Side-chain changes in a nanobody against a Klebsiella AsnC-family regulator

The target is an AsnC-family transcriptional regulator from Klebsiella pneumoniae: MGLTSPSTAERVKRLEVRGVIQGYGARVNLAALGYSLQALVRVRPLPGLLQKVDKYIQAMPECIESDKVTGEDCFVMRLVVRDIAQLDTLLDGLAEYAQCNTSVVKSSPVKRRLPPL

The starting binder is a 116-residue nanobody: EVQLVESGGGLVQAGGSLRLSCAASGSISSIKGAGWYRQAPGKQRVVVASILDDGSAFYSNSVKGRFTISRDNAKNTVYLQMNSLKPEDTAVYYCWLYDSNGNNYWGQGTQVTVSS

Computed backbone of the complex, before any changes:
């Protein structure tokens, strides 16, 4: 116990300097902007196309997150779209390079949050 | 603040050509990916072409063989050369860039009108 404790602002700043806090942002209601549909898509590149698919996904603004996962050299991505027709169009664009397994999101009962610290 | 400015749109007769430019103003790290999207009247915005930092380019089937996307990294500028234009190509064309810091940028759009 010291003679004074750092303020909340001082503690936040130290986390920023240490790189623990990497930034700030707004949480946006995408449905209010007309993005009424989200899909989780597992993407399995065709033989020899892993790097091309990786780059293709990076160039899709409808993809709001993507991870390269272990196993069969798959990617898992989250797409946000306005309707099923738009989703079909995006997946058709990938069909030349990859097989896709698509699940439409029904609800998201757990929002992104920190783990126990 | 980074802004994207599209230029090169306009009215052209079918069979003609246009070249769109998209220039980023302000400080941008480096372009990892870029693309052109279009929105026809009453339709949703759809991809036309995209290009990555390794030069790989991707095209929608409706424009393959007619459109060419390119980039000039020194100028932070992306181009879309549109040849053999058809009335179906009439739309507002939007530029999209993705930088190395994970930031996305969209332009305000430029109108392309192709008369028959």
């Amino acid at each position: 116990m010291g003679l004074t404790s750092p303020s909340t602002a001082e503690r936040v700043k130290r986390l920023e300097v240490r790189g623990v806090i990497q930034g700030y942002g707004a949480r946006v209601n995408l449905a209010a902007l007309g993005y009424s549909l989200q899909a989780l898509v597992r993407v399995r590149p065709l033989p020899g196309l892993l790097q091309k698919v990786d780059k293709y996904i990076q160039a899709m603004p409808e993809c709001i997150e993507s991870d390269k996962v272990t196993g069969e050299d798959c990617f898992v991505m989250r797409l946000v779209v306005r309707d099923i027709a738009q989703l079909d169009t995006l997946l058709d664009g990938l069909a030349e390079y990859a097989q896709c397994n698509t699940s439409v999101v029904k609800s998201s009962p757990v929002k992104r949050r920190l783990p126990p610290l | 603040e980074v802004q994207l400015v599209e230029s090169g749109g306009g009215l052209v007769q079918a069979g003609g050509s246009l070249r769109l430019s998209c220039a980023a103003s302000g400080s941008i790290s480096s372009i990892k990916g870029a693309g052109w999207y279009r929105q026809a009247p009453g339709k949703q915005r759809v991809v036309v072409a995209s290009i990555l930092d390794d030069g790989s380019a991707f095209y929608s089937n409706s424009v393959k063989g007619r459109f060419t996307i390119s980039r000039d990294n020194a100028k932070n500028t992306v181009y879309l050369q549109m040849n053999s234009l058809k009335p179906e190509d009439t739309a507002v064309y939007y530029c999209w860039l993705y930088d190395s810091n994970g930031n996305n940028y969209w332009g305000q759009g430029t109108q392309v009108t192709v008369s028959s």

The target site comprises helical residues Lys52, Lys55, Tyr56, Gln58, Ala59, Ala85, Gln86, Thr89 and Leu90, and loop residues Pro61, Glu62, Asp83, Glu96 and Tyr97. Numbering is sequential along each chain, not by an antibody scheme. Every structure and effect here comes from a computer's assessment of the interface, not from measurement. Each design changes the incumbent, the best nanobody so far, beginning with one that the model cannot place reliably on the target.

Problem. Binder Asp54, in CDR2, has no established contacts. What does D54E do?

Solution. It is predicted to destabilize the complex. Glutamate carries the same charge farther out, but placement remains uncertain, so contacts offer no explanation.

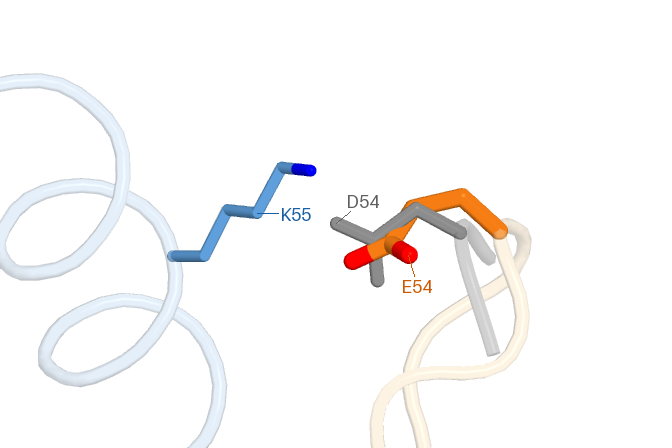
D54E near target Lys55, with the old binder laid onto the new pose; in close-ups, old side chains are gray, new ones orange and target residues blue. Throughout, dashed lines are the polar contacts of just the one model drawn; the text counts only contacts that most of the models share.

Problem. Binder Asp53 and Phe58, also in CDR2, have no known partners. How do D53I and F58H fare together?

Solution. Affinity is expected to fall. The design removes a charge and introduces a more polar ring, but with placement still unresolved, neither can be blamed.

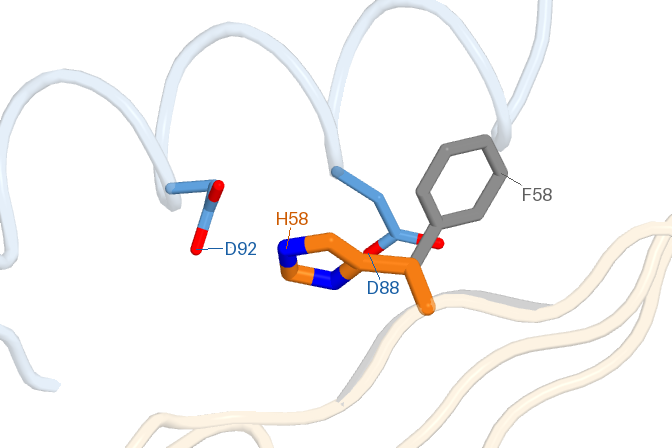
F58H near target Asp88 and Asp92, with the old binder laid onto the new pose.

Problem. Binder Ala34 in CDR1 and Tyr98 in CDR3 likewise lack defined contacts. What follows from A34G with Y98R?

Solution. The pair is predicted to stabilize the complex greatly and becomes the incumbent. The nanobody now settles on the target, with Arg98 hydrogen-bonded to the backbone of target Gln58 and Gly34 making no consistent contact. Arginine's long reach and hydrogen-bond donors may help, though this design cannot separate the two changes.

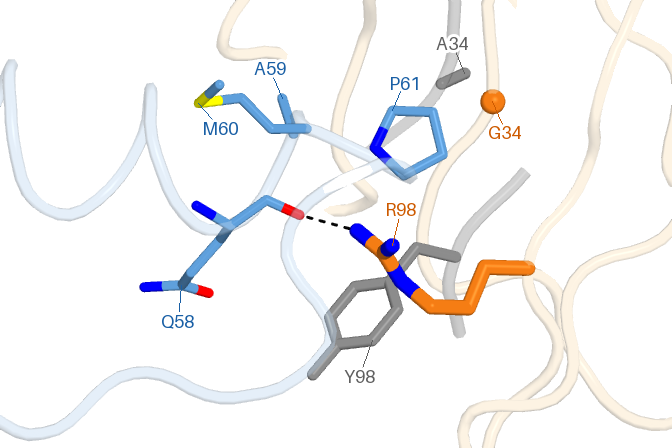
Y98R and A34G with target Gln58, Ala59, Met60 and Pro61.

Problem. Binder Arg98 bonds to the target's Gln58 backbone. What happens with R98Y alone?

Solution. The reversal is expected to reduce affinity, so arginine stays. Tyrosine finds no lasting partner. This isolates a contribution from Arg98, probably because its flexible side chain reaches a backbone group that the rigid ring misses.

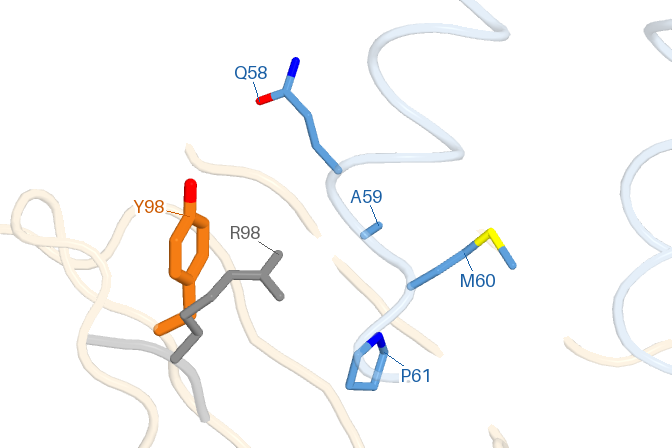
R98Y with target Gln58, Ala59, Met60 and Pro61.

Problem. Binder Gly33 in CDR1 has no regular target contact, while Arg98 bonds to target Gln58. What about G33A with R98Y?

Solution. Severe destabilization is predicted, and the nanobody no longer has a dependable position. The loss exceeds that from R98Y alone, suggesting that alanine's added methyl is unhelpful in this background.

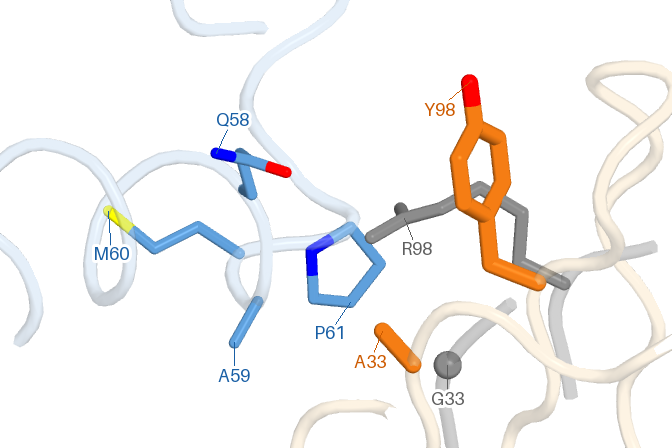
R98Y and G33A with target Gln58, Ala59, Met60 and Pro61.

Problem. Binder Ser56 in CDR2 only grazes target Lys55. What does S56T do?

Solution. It is expected to enhance affinity and joins the incumbent. Threonine packs against Lys55, probably because its extra methyl meets the hydrocarbon part of the lysine side chain.

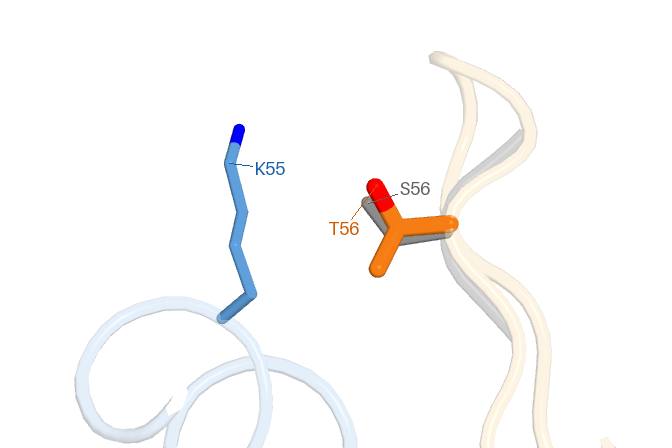
S56T with target Lys55.

Problem. Binder Leu52 in CDR2 rests against target Lys55, Gln58 and Ala59. How does L52D fare?

Solution. Predicted affinity drops sharply, and placement becomes unreliable. Despite the nearby lysine, this position seems to need nonpolar bulk. Aspartate offers less packing surface, and its charge is costly to shield from water.

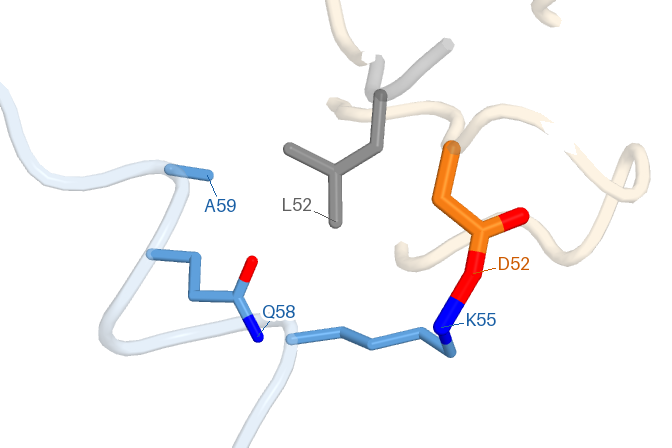
L52D with target Lys55, Gln58 and Ala59.

Problem. Binder Phe58 lies against target Lys52, Lys55, Tyr56 and Ala59. What is the effect of F58N?

Solution. The change is predicted to destabilize the complex strongly, leaving no trustworthy arrangement. A small polar amide probably cannot replace a flat nonpolar ring spanning four residues.

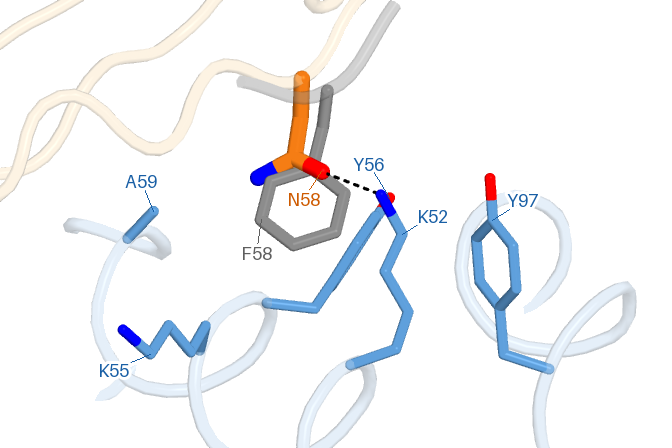
F58N with target Lys52, Lys55, Tyr56, Ala59 and Tyr97.

Problem. Binder Thr56 packs on target Lys55, and Phe58 on target Lys52, Lys55, Tyr56 and Ala59. What do T56E and F58T do together?

Solution. They are expected to reduce affinity greatly, and the model cannot settle the binder. Losing the ring could suffice, as F58N suggests, so the glutamate's own effect is unknown.

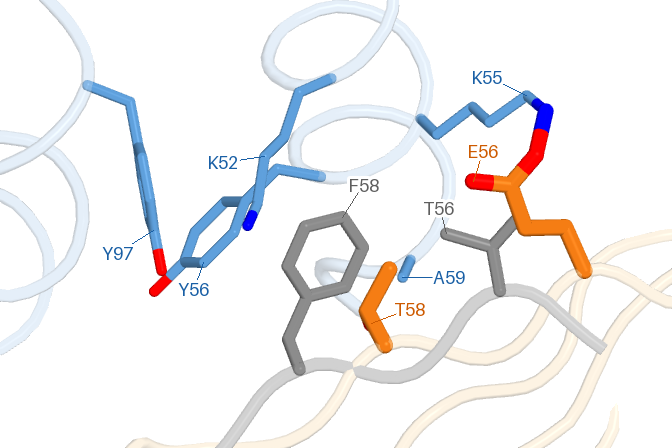
F58T and T56E with target Lys52, Lys55, Tyr56, Ala59 and Tyr97.

Problem. Neither binder Gly34 nor Asn103 in CDR3 consistently touches the target. What comes of G34A with N103L?

Solution. Predicted affinity is essentially unchanged, and the incumbent stands. Neither new residue engages the target, although binder Asn104 gains packing against target Pro61 and a hydrogen bond to its backbone. Gly34 seems dispensable, unless the leucine offsets its loss.

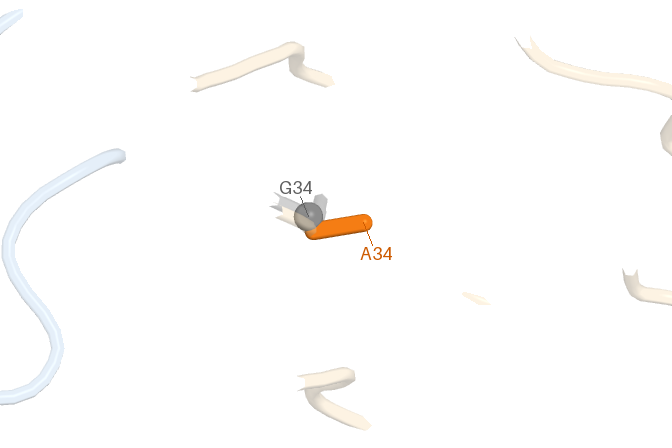
G34A, with no target residue close enough to draw.

Problem. Binder Arg98 hydrogen-bonds to the backbone of target Gln58. What does R98E do?

Solution. A large loss of affinity is expected. Glutamate merely brushes Gln58. Its carboxylate cannot donate a hydrogen bond to a backbone carbonyl, and the reversed charge may explain why it costs more than tyrosine.

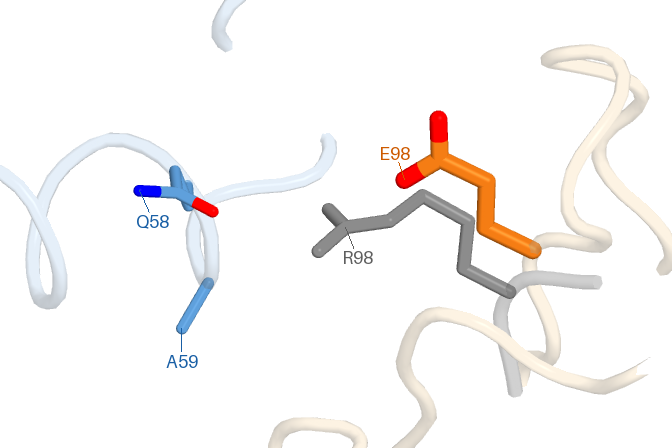
R98E with target Gln58 and Ala59.

Problem. Binder Gly33 and Gly102 have no persistent target contacts, and Asn104 lightly touches target Pro61. How does G33A fare with the CDR3 changes G102E and N104V?

Solution. The trio is predicted to stabilize the complex, and all three enter the incumbent. Ala33 grazes target Gln58, Glu102 has no steady partner, and Val104 touches Pro61 only lightly. These contacts explain little. Replacing glycines may stiffen the loops, but no single change can take credit.

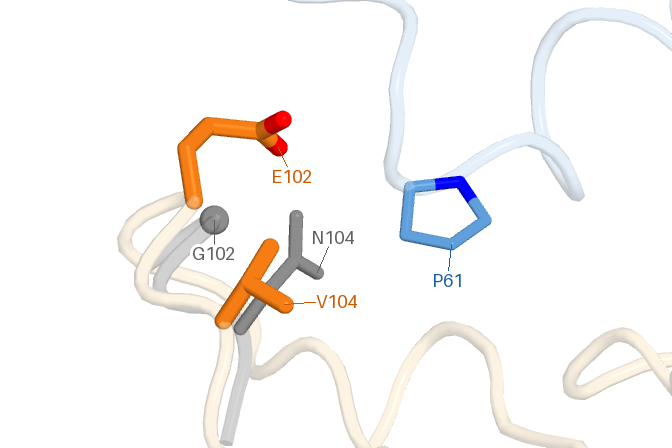
N104V and G102E with target Pro61.

Problem. In CDR1, binder Ile28 has no regular target partner and Ala33 grazes target Gln58. What about I28T with A33P?

Solution. Together they are expected to reduce affinity. Thr28 remains uninvolved, while Pro33 brushes target Gln58 and Ala59. Contacts do not account for the loss; either proline's constrained backbone or the more polar threonine might reshape the loop.

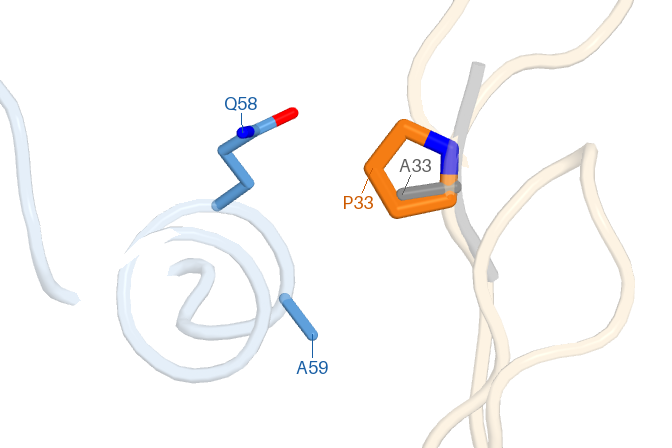
A33P with target Gln58 and Ala59.

Problem. Binder Leu52 packs on target Lys55, Gln58 and Ala59, and Phe58 now on target Lys52, Lys55, Tyr56 and Tyr97. What do L52Q and F58E do?

Solution. The complex is predicted to be much less stable, with no credible placement. Their shares cannot be separated, but the result fits the earlier ones: both positions appear to need nonpolar surface, even beside lysines.

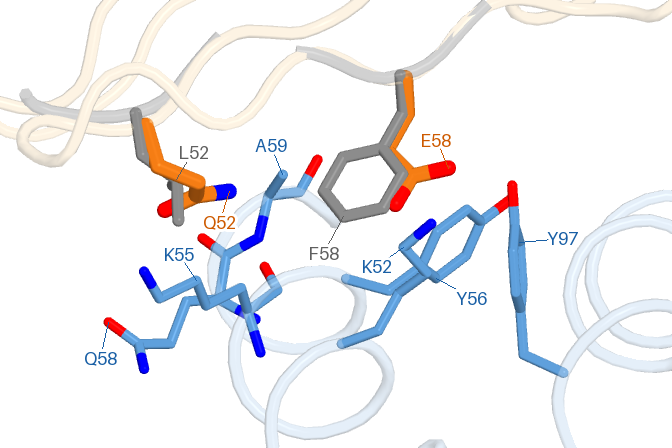
F58E and L52Q, laid onto the earlier design's pose, with target Lys52, Lys55, Tyr56, Gln58, Ala59 and Tyr97.

Problem. Binder Ser50 in CDR2 just reaches target Ala59, and Trp96 in CDR3 packs on target Ala59 and Pro61. What follows from S50G with W96Y?

Solution. Expected affinity falls steeply. Gly50 loses the contact, while Tyr96 keeps the Pro61 packing and hydrogen-bonds to the Ala59 backbone. Binder Val46 gains packing on target Thr89, but binder Gln44 loses its hydrogen bond to that residue. The new contacts may not repay the lost bulk around Ala59, to which both changes contribute.

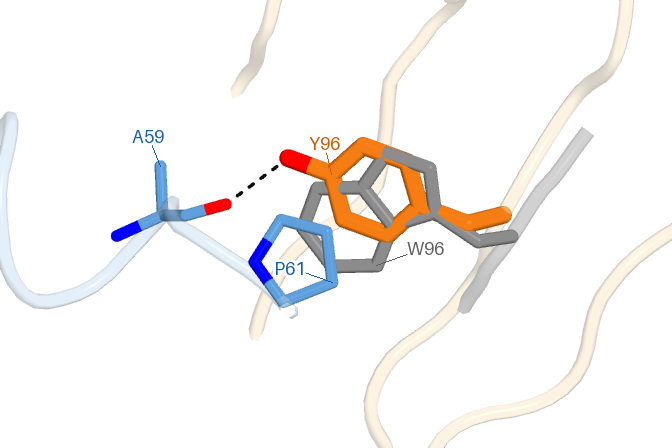
W96Y with target Ala59 and Pro61.

Problem. Binder Phe58 contacts target Lys52, Lys55, Tyr56 and Tyr97. How does F58W fare?

Solution. It is predicted to destabilize the complex greatly. The binder shifts, and tryptophan packs only on Tyr56. Binder Leu52 loses its packing on target Gln58 and Ala59, and binder Gln44 its bond to target Thr89. The double ring is probably too large for the original fit.

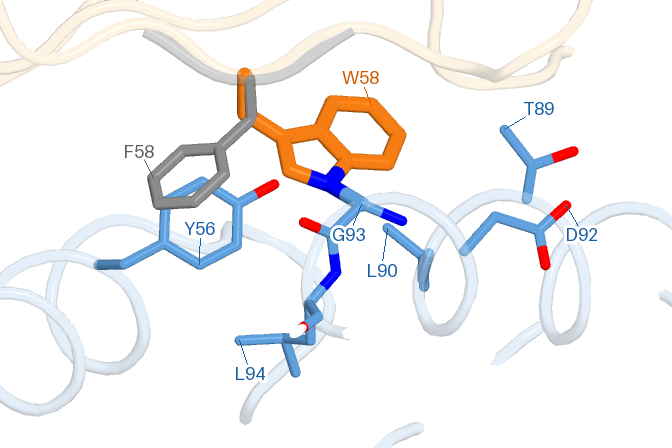
F58W with target Tyr56, Thr89, Leu90, Asp92, Gly93 and Leu94, with the old binder laid onto the new pose.

Problem. Binder Thr56 packs on target Lys55, and Arg98 bonds to the target's Gln58 backbone. What do T56Q and R98S do?

Solution. The pair is expected to reduce affinity. Binder Gln56 still packs on Lys55, but Ser98 has no lasting contact. The lost hydrogen bond is the likelier cause, consistent with the other Arg98 replacements, although the glutamine is not tested alone.

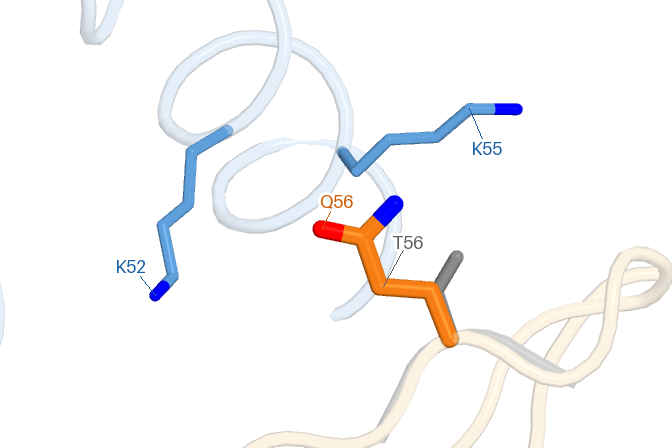
T56Q with target Lys52 and Lys55.

The best design carries G33A, A34G, S56T, Y98R, G102E and N104V. It is predicted to form a far more stable complex than the start, with moderate confidence in its modelled interface.

Its sequence is: EVQLVESGGGLVQAGGSLRLSCAASGSISSIKAGGWYRQAPGKQRVVVASILDDGTAFYSNSVKGRFTISRDNAKNTVYLQMNSLKPEDTAVYYCWLRDSNENVYWGQGTQVTVSS

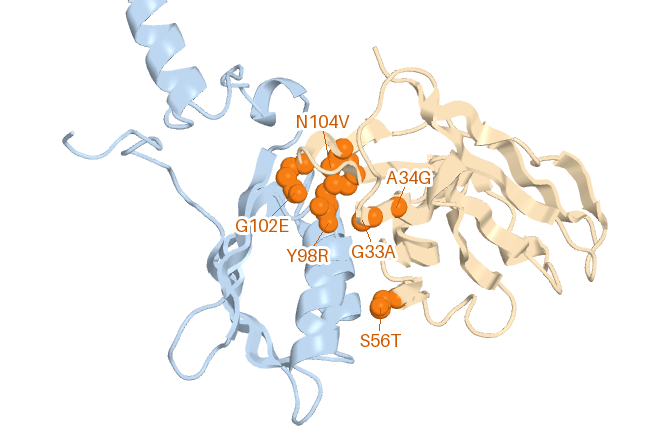
The whole final complex, with the target pale blue, the binder pale orange and side chains that differ from the start as orange spheres.

The predictions favor a close nonpolar fit along the target's Lys52 to Ala59 stretch. That means leucine at binder position 52, phenylalanine at 58, and threonine over serine at 56. They also favor arginine at 98, whose long donor side chain reaches the target's Gln58 backbone. Binder Trp96 covers target Ala59 and Pro61 and appears worth keeping, though it is only changed alongside Ser50.

Other modelled contacts surround this core. Binder Tyr37 and Trp106 pack on target Pro61, and Tyr37 also packs against and hydrogen-bonds to target Glu62. Binder Gln44 bonds to target Thr89 and the Gln86 backbone. Salt bridges join binder Asp54 to target Lys55 and binder Lys64 to target Glu96. The individual worth of these contacts is untested in this arrangement.

The predictions disfavor polar or acidic replacements at binder positions 52 and 58, a larger ring at 58, and giving up Arg98, especially for an acid. Near the target's lysines, they favor preserving well-sized packing groups over trading them for opposite charges.